# Interface variants of a minibinder against a bacterial NAD-dependent dehydratase

The target was a bacterial NAD-dependent dehydratase.

Target sequence: MSHVFIIGSTGGVGRRLRKRLSASGHQVTGLHRKPEQAAGLAEDNVRPVELDLLTTDSETLAQAMQGSDVVVFSAGAAGAGIELTDGIDGRGAQIAAEAARIAGVKRFLLVSAFPDAGRGKQISPTFEHYMKVKRQADVMLAATDLDWVILRPGTLTNEPGSGKVNVGLAIAYGEISREDVAAVLHSLVEHDEVKRVIIELTEGEQPIDRAVQQIGAYSGR

Starting binder sequence: QLSPRDQRLFDAALFHLFMGGDEKDFDPDDLDLFSLPDPEGGLSEDERTARALARARVEKAELDRQ

Backbone model:
Amino acid sequence: MSHVFIIGSTGGVGRRLRKRLSASGHQVTGLHRKPEQAAGLAEDNVRPVELDLLTTDSETLAQAMQGSDVVVFSAGAAGAGIELTDGIDGRGAQIAAEAARIAGVKRFLLVSAFPDAGRGKQISPTFEHYMKVKRQADVMLAATDLDWVILRPGTLTNEPGSGKVNVGLAIAYGEISREDVAAVLHSLVEHDEVKRVIIELTEGEQPIDRAVQQIGAYSGR
Amino acid sequence: QLSPRDQRLFDAALFHLFMGGDEKDFDPDDLDLFSLPDPEGGLSEDERTARALARARVEKAELDRQ
């Protein structure tokens, strides 16, 4: 049983993750921005914390994290513009990592993106900026002394989870369900020997727990 | 000109299509748009999402021709 703090608990991945963790006997705290979101978190046995990631700071966020064992950052602007990308995927990730250090929470799971997502296709300034910010967040987190994992899922789908993935340090781009991303994050919460590694993730044929454990054999070095 | 909320929805829909996503897999909940004011006009969230995807499909097709 771990105390898990989710930034992005109301998003597609976060919603699925909070349910999985709570059902497994973990204690879950979920960040939400709007008062009306608290009821949905409470229905899933998740402790709501009302903070706006765009306006809060690392000290306030650290107070909210006190007593947590793991931070999961699955928040993002989802391509909704340069300013939101800067504020959520950029500054938000930075202050979340700073807050974890202040609060003494060593384990930090970041949902990132493949660096070559969409490469070889038509370029838009918004897309290039998003990819730049995601890479900068990876660089920032990797430079900390946290027990971090950077997870790079492919294109997200709403398909039911298969319980099977393709995972590795560098794999071909592809798709993955939000449910299977949540299941991989759930497994990473329970396998804290997997740390200081970047993991690329798509749908595939490996059972999730085995796939995560195999990465643990690599990252221990 | 789109309201700020509808602009965010359109930008996210376009981004989703550029990532290779199917329209059925676009999830407006990923955006947490509830902090932005609702535009006038009385459209439902489903109608606004459908319009954002339709605009995004047209824009992506135009960009693909360039």

All structures and binding effects described here, however plausible, were computed rather than measured.

## The binder's first two helices

The first variant carried glutamine in place of Asp32, a residue in the binder's second helix that made a salt bridge and a backbone hydrogen bond with target Arg33. The predicted effect was neutral, and the starting design remained the reference, the best design so far on which each variant was built. Gln32 hydrogen-bonded to target Lys34 and Gln37, which may have offset the lost charge pair.

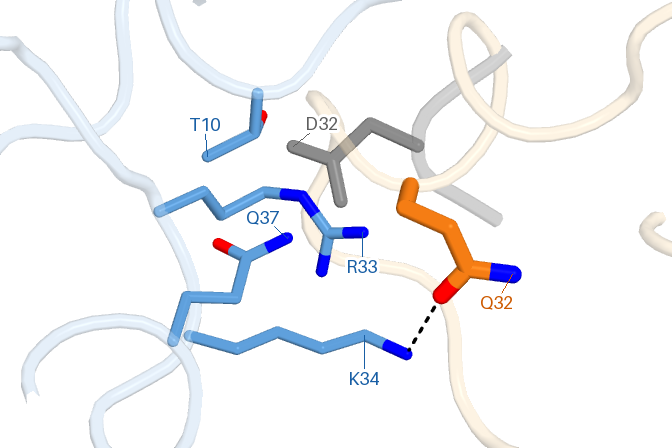
Glutamine (orange) in place of binder Asp32 (gray), with target Thr10, Arg33, Lys34 and Gln37 in blue. In every panel, a dashed line is a polar contact in that particular model; the text follows the consensus of the predictions, so the two can differ.

In the first helix, asparagine was placed at binder position 12 in place of an alanine that rested against target Ala80. The modelled interface deteriorated sharply. Asn12 could not be positioned reliably, so no contacts explained the loss, although a larger, polar side chain may have fitted poorly so near the target's loop.

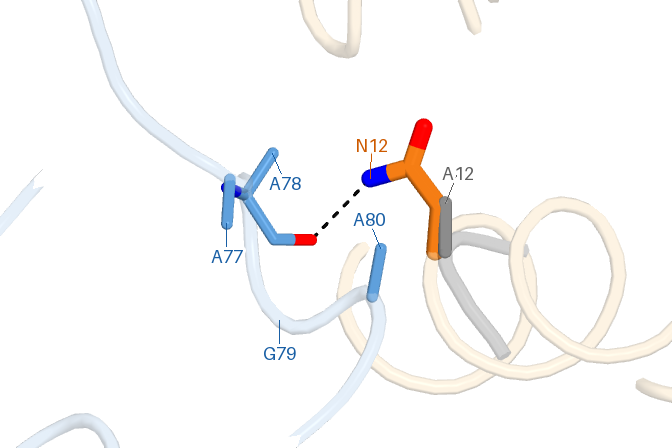
Asparagine in place of binder Ala12, beside target Ala77, Ala78, Gly79 and Ala80.

Further along that helix, glutamate was introduced in place of Phe18, which only grazed target Lys121 and Gln122. The modelled interface improved, and this variant became the reference. Glu18 hydrogen-bonded to both the backbone and side chain of target Ser124 and lay against Phe127. Its carboxylate probably suited the donors on this loop well enough to outweigh losses elsewhere, including the salt bridge from binder Asp32 to target Arg33.

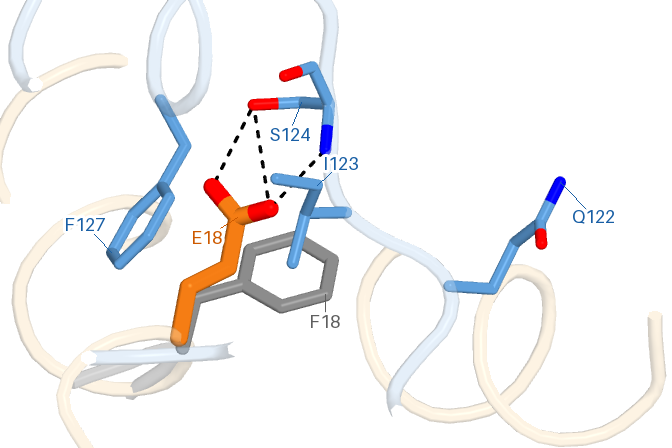
Glutamate in place of binder Phe18, with target Gln122, Ile123, Ser124 and Phe127.

The next variant had aspartate in place of Glu18, the binder's new partner for target Ser124 and Phe127. The predicted effect was strongly negative. Asp18 scarcely reached Ser124 and kept neither the hydrogen bonds nor the packing. Because the charge was the same, the missing methylene group was the likely cause.

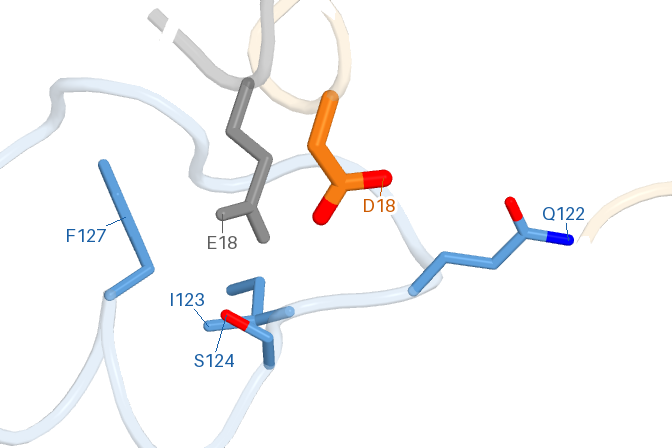
Aspartate in place of binder Glu18, with target Gln122, Ile123, Ser124 and Phe127.

## The second helix near target Arg15 and Arg33

Glutamate in place of Asp29 lengthened a binder side chain that lay against target Arg15 and formed a salt bridge with it. The modelled interface was essentially unchanged, and Asp29 was kept. Glu29 made the same contacts, suggesting that the flexible arginine could accommodate either acid.

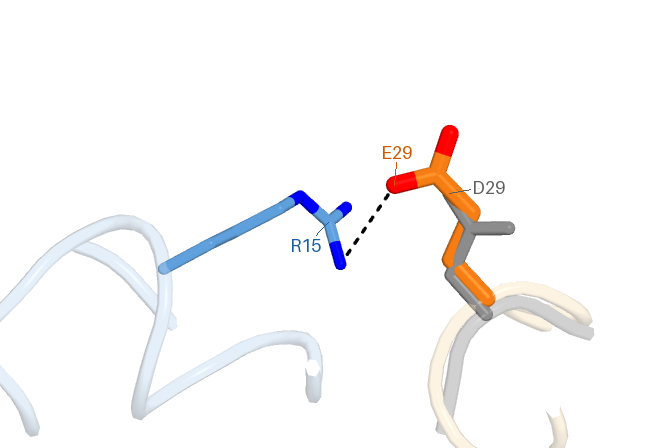
Glutamate in place of binder Asp29, next to target Arg15.

Binder Leu33 packed against target Ala75 and Ile88 and made a backbone hydrogen bond to target Arg33. Aspartate in place of this leucine had little predicted effect and was not carried forward. Asp33 retained the backbone bond, leaned on the arginine and hydrogen-bonded to target Thr10 and Gln37. Polar contacts apparently made up for the hydrophobic ones.

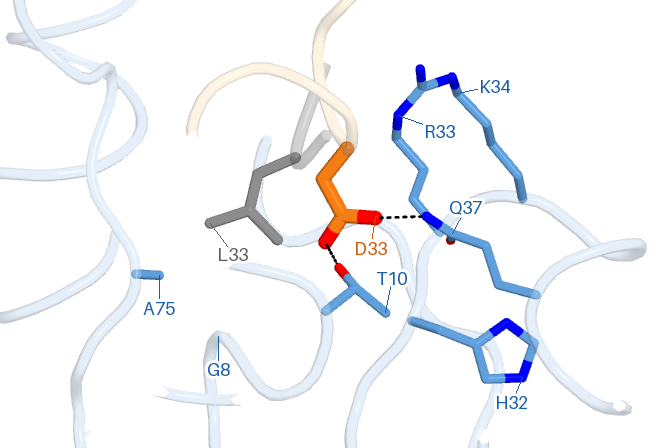
Aspartate in place of binder Leu33, among target residues including Thr10, Arg33, Gln37 and Ala75.

## The third helix and the binder's middle segment

In the binder's third helix, alanine was tested in place of Leu63, which lightly touched target Gln122, Ile123 and Ser124. The modelled interface deteriorated. Ala63 kept only a marginal contact with Gln122, while binder Glu18 and Gln66 lost their packing against target Ser124 and Gln122, respectively. The leucine may therefore have helped to position its neighbours despite making little contact itself.

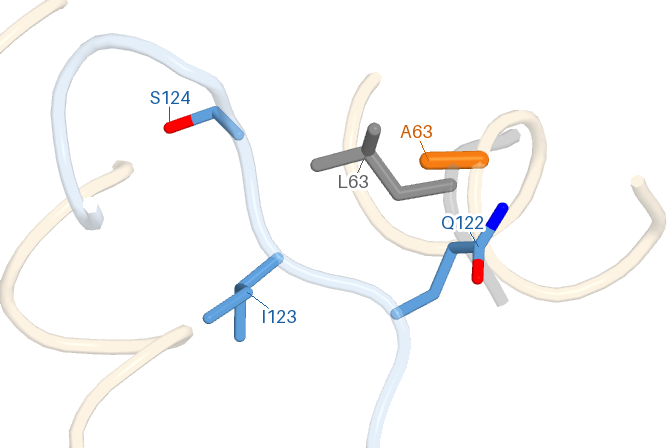
Alanine in place of binder Leu63, opposite target Gln122, Ile123 and Ser124.

One variant combined lysine in place of Asp22 with phenylalanine in place of Asp30. Binder Asp22 sat in a loop near the similarly charged target Glu175, while Asp30, in the second helix, bonded to the backbone of target Gly12 and paired with target Arg178. Together the mutations had a positive predicted effect, and both joined Glu18 in the reference. Lys22 formed a salt bridge with Glu175, and Phe30 settled against target Ala77, Ala78 and Ala80. Relief of repulsion and burial of nonpolar surface were both plausible causes, but their contributions could not be separated.

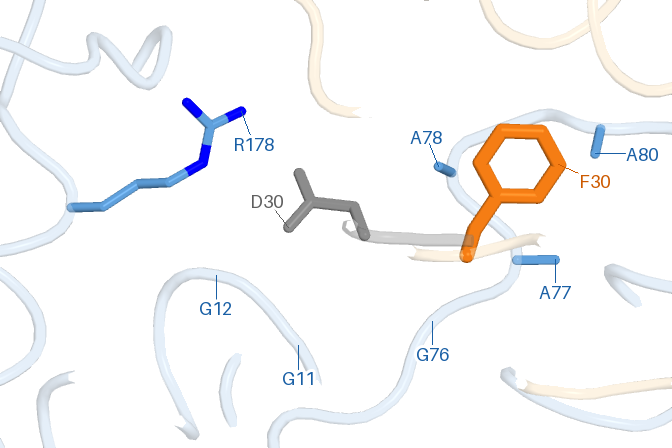
Phenylalanine in place of binder Asp30, with target residues including Gly12, Ala77, Ala78, Ala80 and Arg178.

## The target's alanine-rich loop and its surroundings

Histidine in place of Asp11 altered a residue in the binder's first helix that touched target Ala80. The modelled interface neither improved nor deteriorated, so the reference stood. His11 touched the same alanine, which suggested that this contact did not require a negative charge.

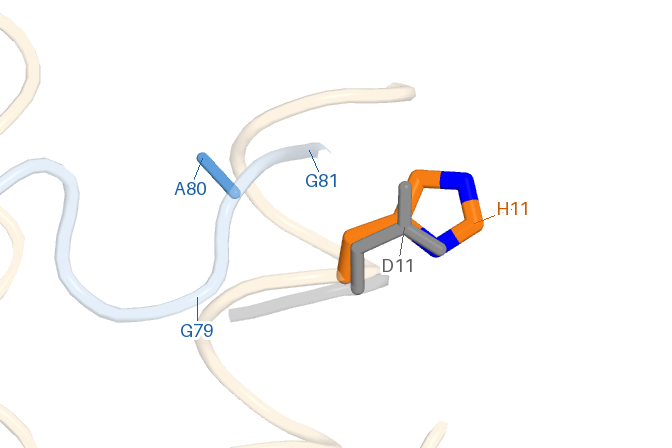
Histidine in place of binder Asp11, beside target Gly79, Ala80 and Gly81.

Asparagine in place of Glu18 was then paired with glutamine in place of Phe30. The glutamate had engaged target Ser124 and Phe127, and the phenylalanine had covered target Ala77, Ala78 and Ala80. The predicted effect was negative. Asn18 packed against target Ile123 and Phe127 without bonding to Ser124, and Gln30 left the alanines for target Gly11. Either loss, or both, could have accounted for the result.

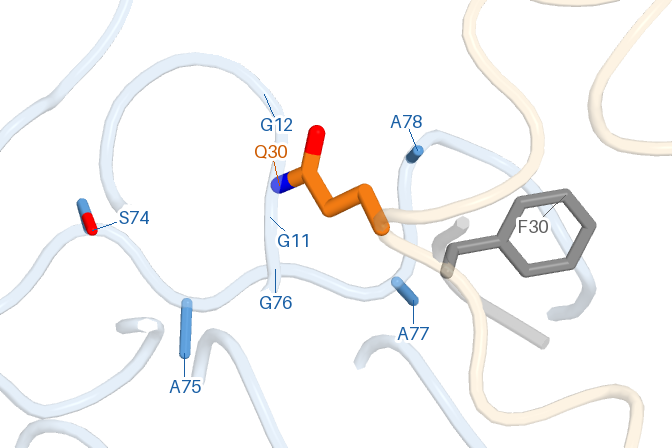
Glutamine in place of binder Phe30, with target residues including Gly11, Gly12, Ala77 and Ala78.

Another variant had asparagine in place of Asp29, the salt-bridge partner of target Arg15, and histidine in place of Phe34, a binder loop residue that contacted target Leu84 and made a backbone hydrogen bond to target Arg33. With these mutations the modelled interface deteriorated. Asn29 and His34 only brushed target Arg15 and Lys34, respectively, and binder Lys22 lost its salt bridge. Removing a charge pair along with a hydrophobic contact may have shifted the binder, though neither mutation could be blamed alone.

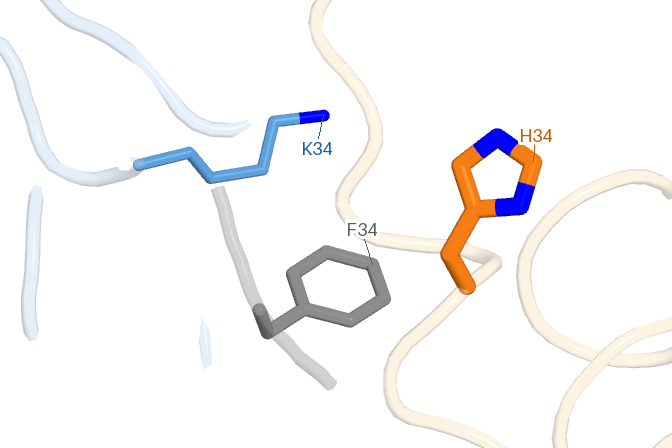
Histidine in place of binder Phe34 near target Lys34, with the old binder superimposed on the new pose.

Valine in place of Ala12 added nonpolar bulk where the binder met target Ala80. The predicted effect was negative. Val12 reached target Ala78 as well as Ala80, but binder Arg8 lost its hydrogen bond to the Ala80 backbone and binder Met19 lost contact with target Met131. Taken with the asparagine variant, this suggested that position 12 had little room to spare.

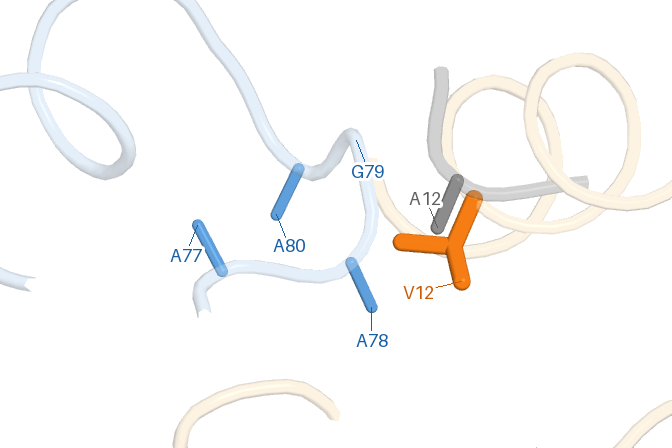
Valine in place of binder Ala12, beside target Ala77, Ala78, Gly79 and Ala80.

## The ends of the first helix and the interface flanks

Tryptophan was tested in place of Glu18, which hydrogen-bonded to target Ser124 and lay against target Phe127. The modelled interface held roughly steady, and glutamate was retained. Trp18 packed against target Lys121 and Ile123 instead. The position thus appeared to need a side chain that could engage this loop firmly, whether by hydrogen bonds or by a ring larger than that of phenylalanine.

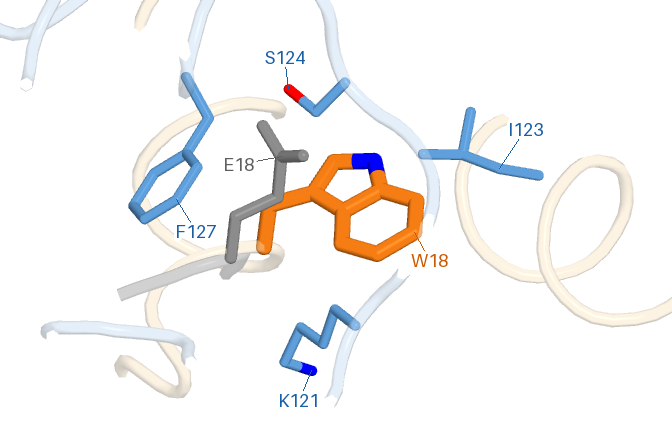
Tryptophan in place of binder Glu18, with target Lys121, Ile123, Ser124 and Phe127.

Alanine in place of Arg8 removed a binder side chain that hydrogen-bonded to the backbone of target Ala80, packed against Ala80 and Leu84, and formed a salt bridge with target Glu83. The modelled interface improved, making this variant the reference. Ala8 hardly touched the target, while binder Ala12 gained contact with target Ala78. The contacts did not readily explain the gain; the smaller residue may have let the helix seat more comfortably.

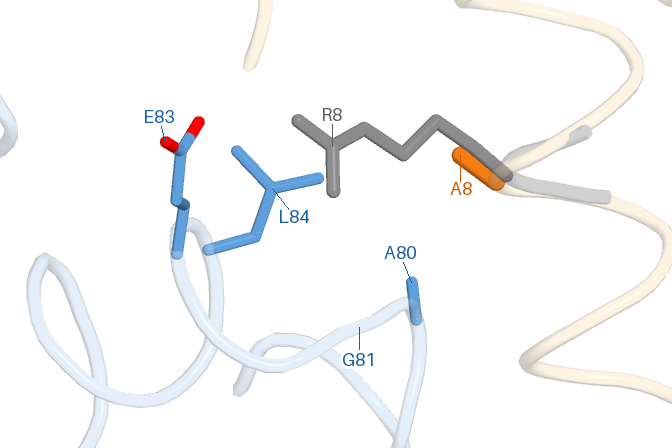
Alanine in place of binder Arg8, with target Ala80, Gly81, Glu83 and Leu84.

Tryptophan in place of Asp29 was combined with tyrosine in place of Gln66. The aspartate had paired with target Arg15, and the C-terminal glutamine had rested on target Gln122. The combination had a negative predicted effect. Tyr66 kept the Gln122 contact, whereas Trp29 exchanged the salt bridge for packing against target Gly11 and Gly12, and binder Asp27 lost its salt bridge to target Arg178. Poorer charge pairing was a likely cause, although neither mutation was tested alone.

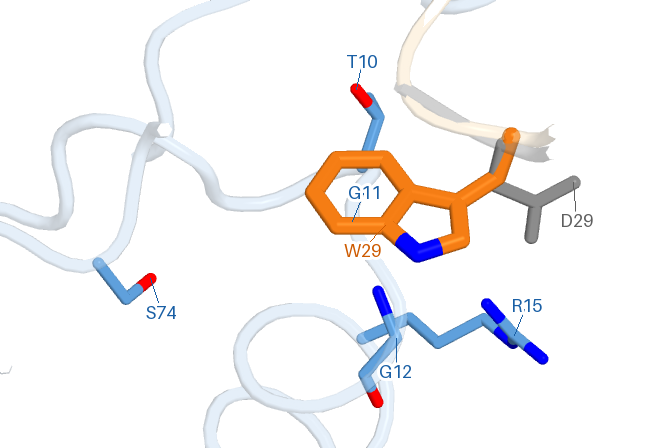
Tryptophan in place of binder Asp29, with target Thr10, Gly11, Gly12, Arg15 and Ser74.

## The interface as a whole

The best design carried alanine in place of Arg8, glutamate in place of Phe18, lysine in place of Asp22 and phenylalanine in place of Asp30. Its interface was modelled with confidence and improved greatly on that of the starting design.

Best binder sequence: QLSPRDQALFDAALFHLEMGGKEKDFDPDFLDLFSLPDPEGGLSEDERTARALARARVEKAELDRQ

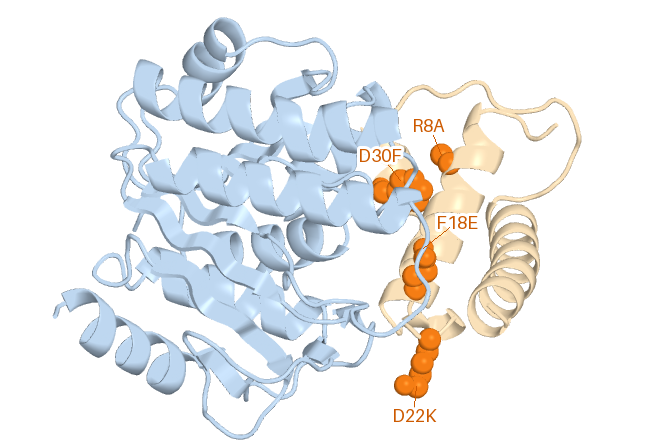
The whole complex, with the target in pale blue, the binder in pale orange and the side chains that differ from the start as orange spheres.

The predictions favored nonpolar packing around the target's loop from Ala77 to Ala80, with small residues at binder positions 8 and 12 and, in the best design, aromatic rings at 15 and 30. Binder Phe15 and Met19, which were never varied, extended this surface to target Phe127, and binder Phe34 covered target Leu84 and Ile88. At binder position 18, the models preferred a glutamate long enough to hydrogen-bond to target Ser124, with tryptophan a comparable alternative.

Around this core, the favored designs had complementary charges: either acid at binder position 29 for target Arg15, and lysine at 22 for target Glu175. The case for Lys22, Phe30, Phe34 and a negative charge at 29 rested on paired mutations. Binder positions 11, 32 and 33 each tolerated the substitution tried. The predictions argued most directly against enlarging Ala12, shortening Glu18 to aspartate and trimming Leu63 to alanine.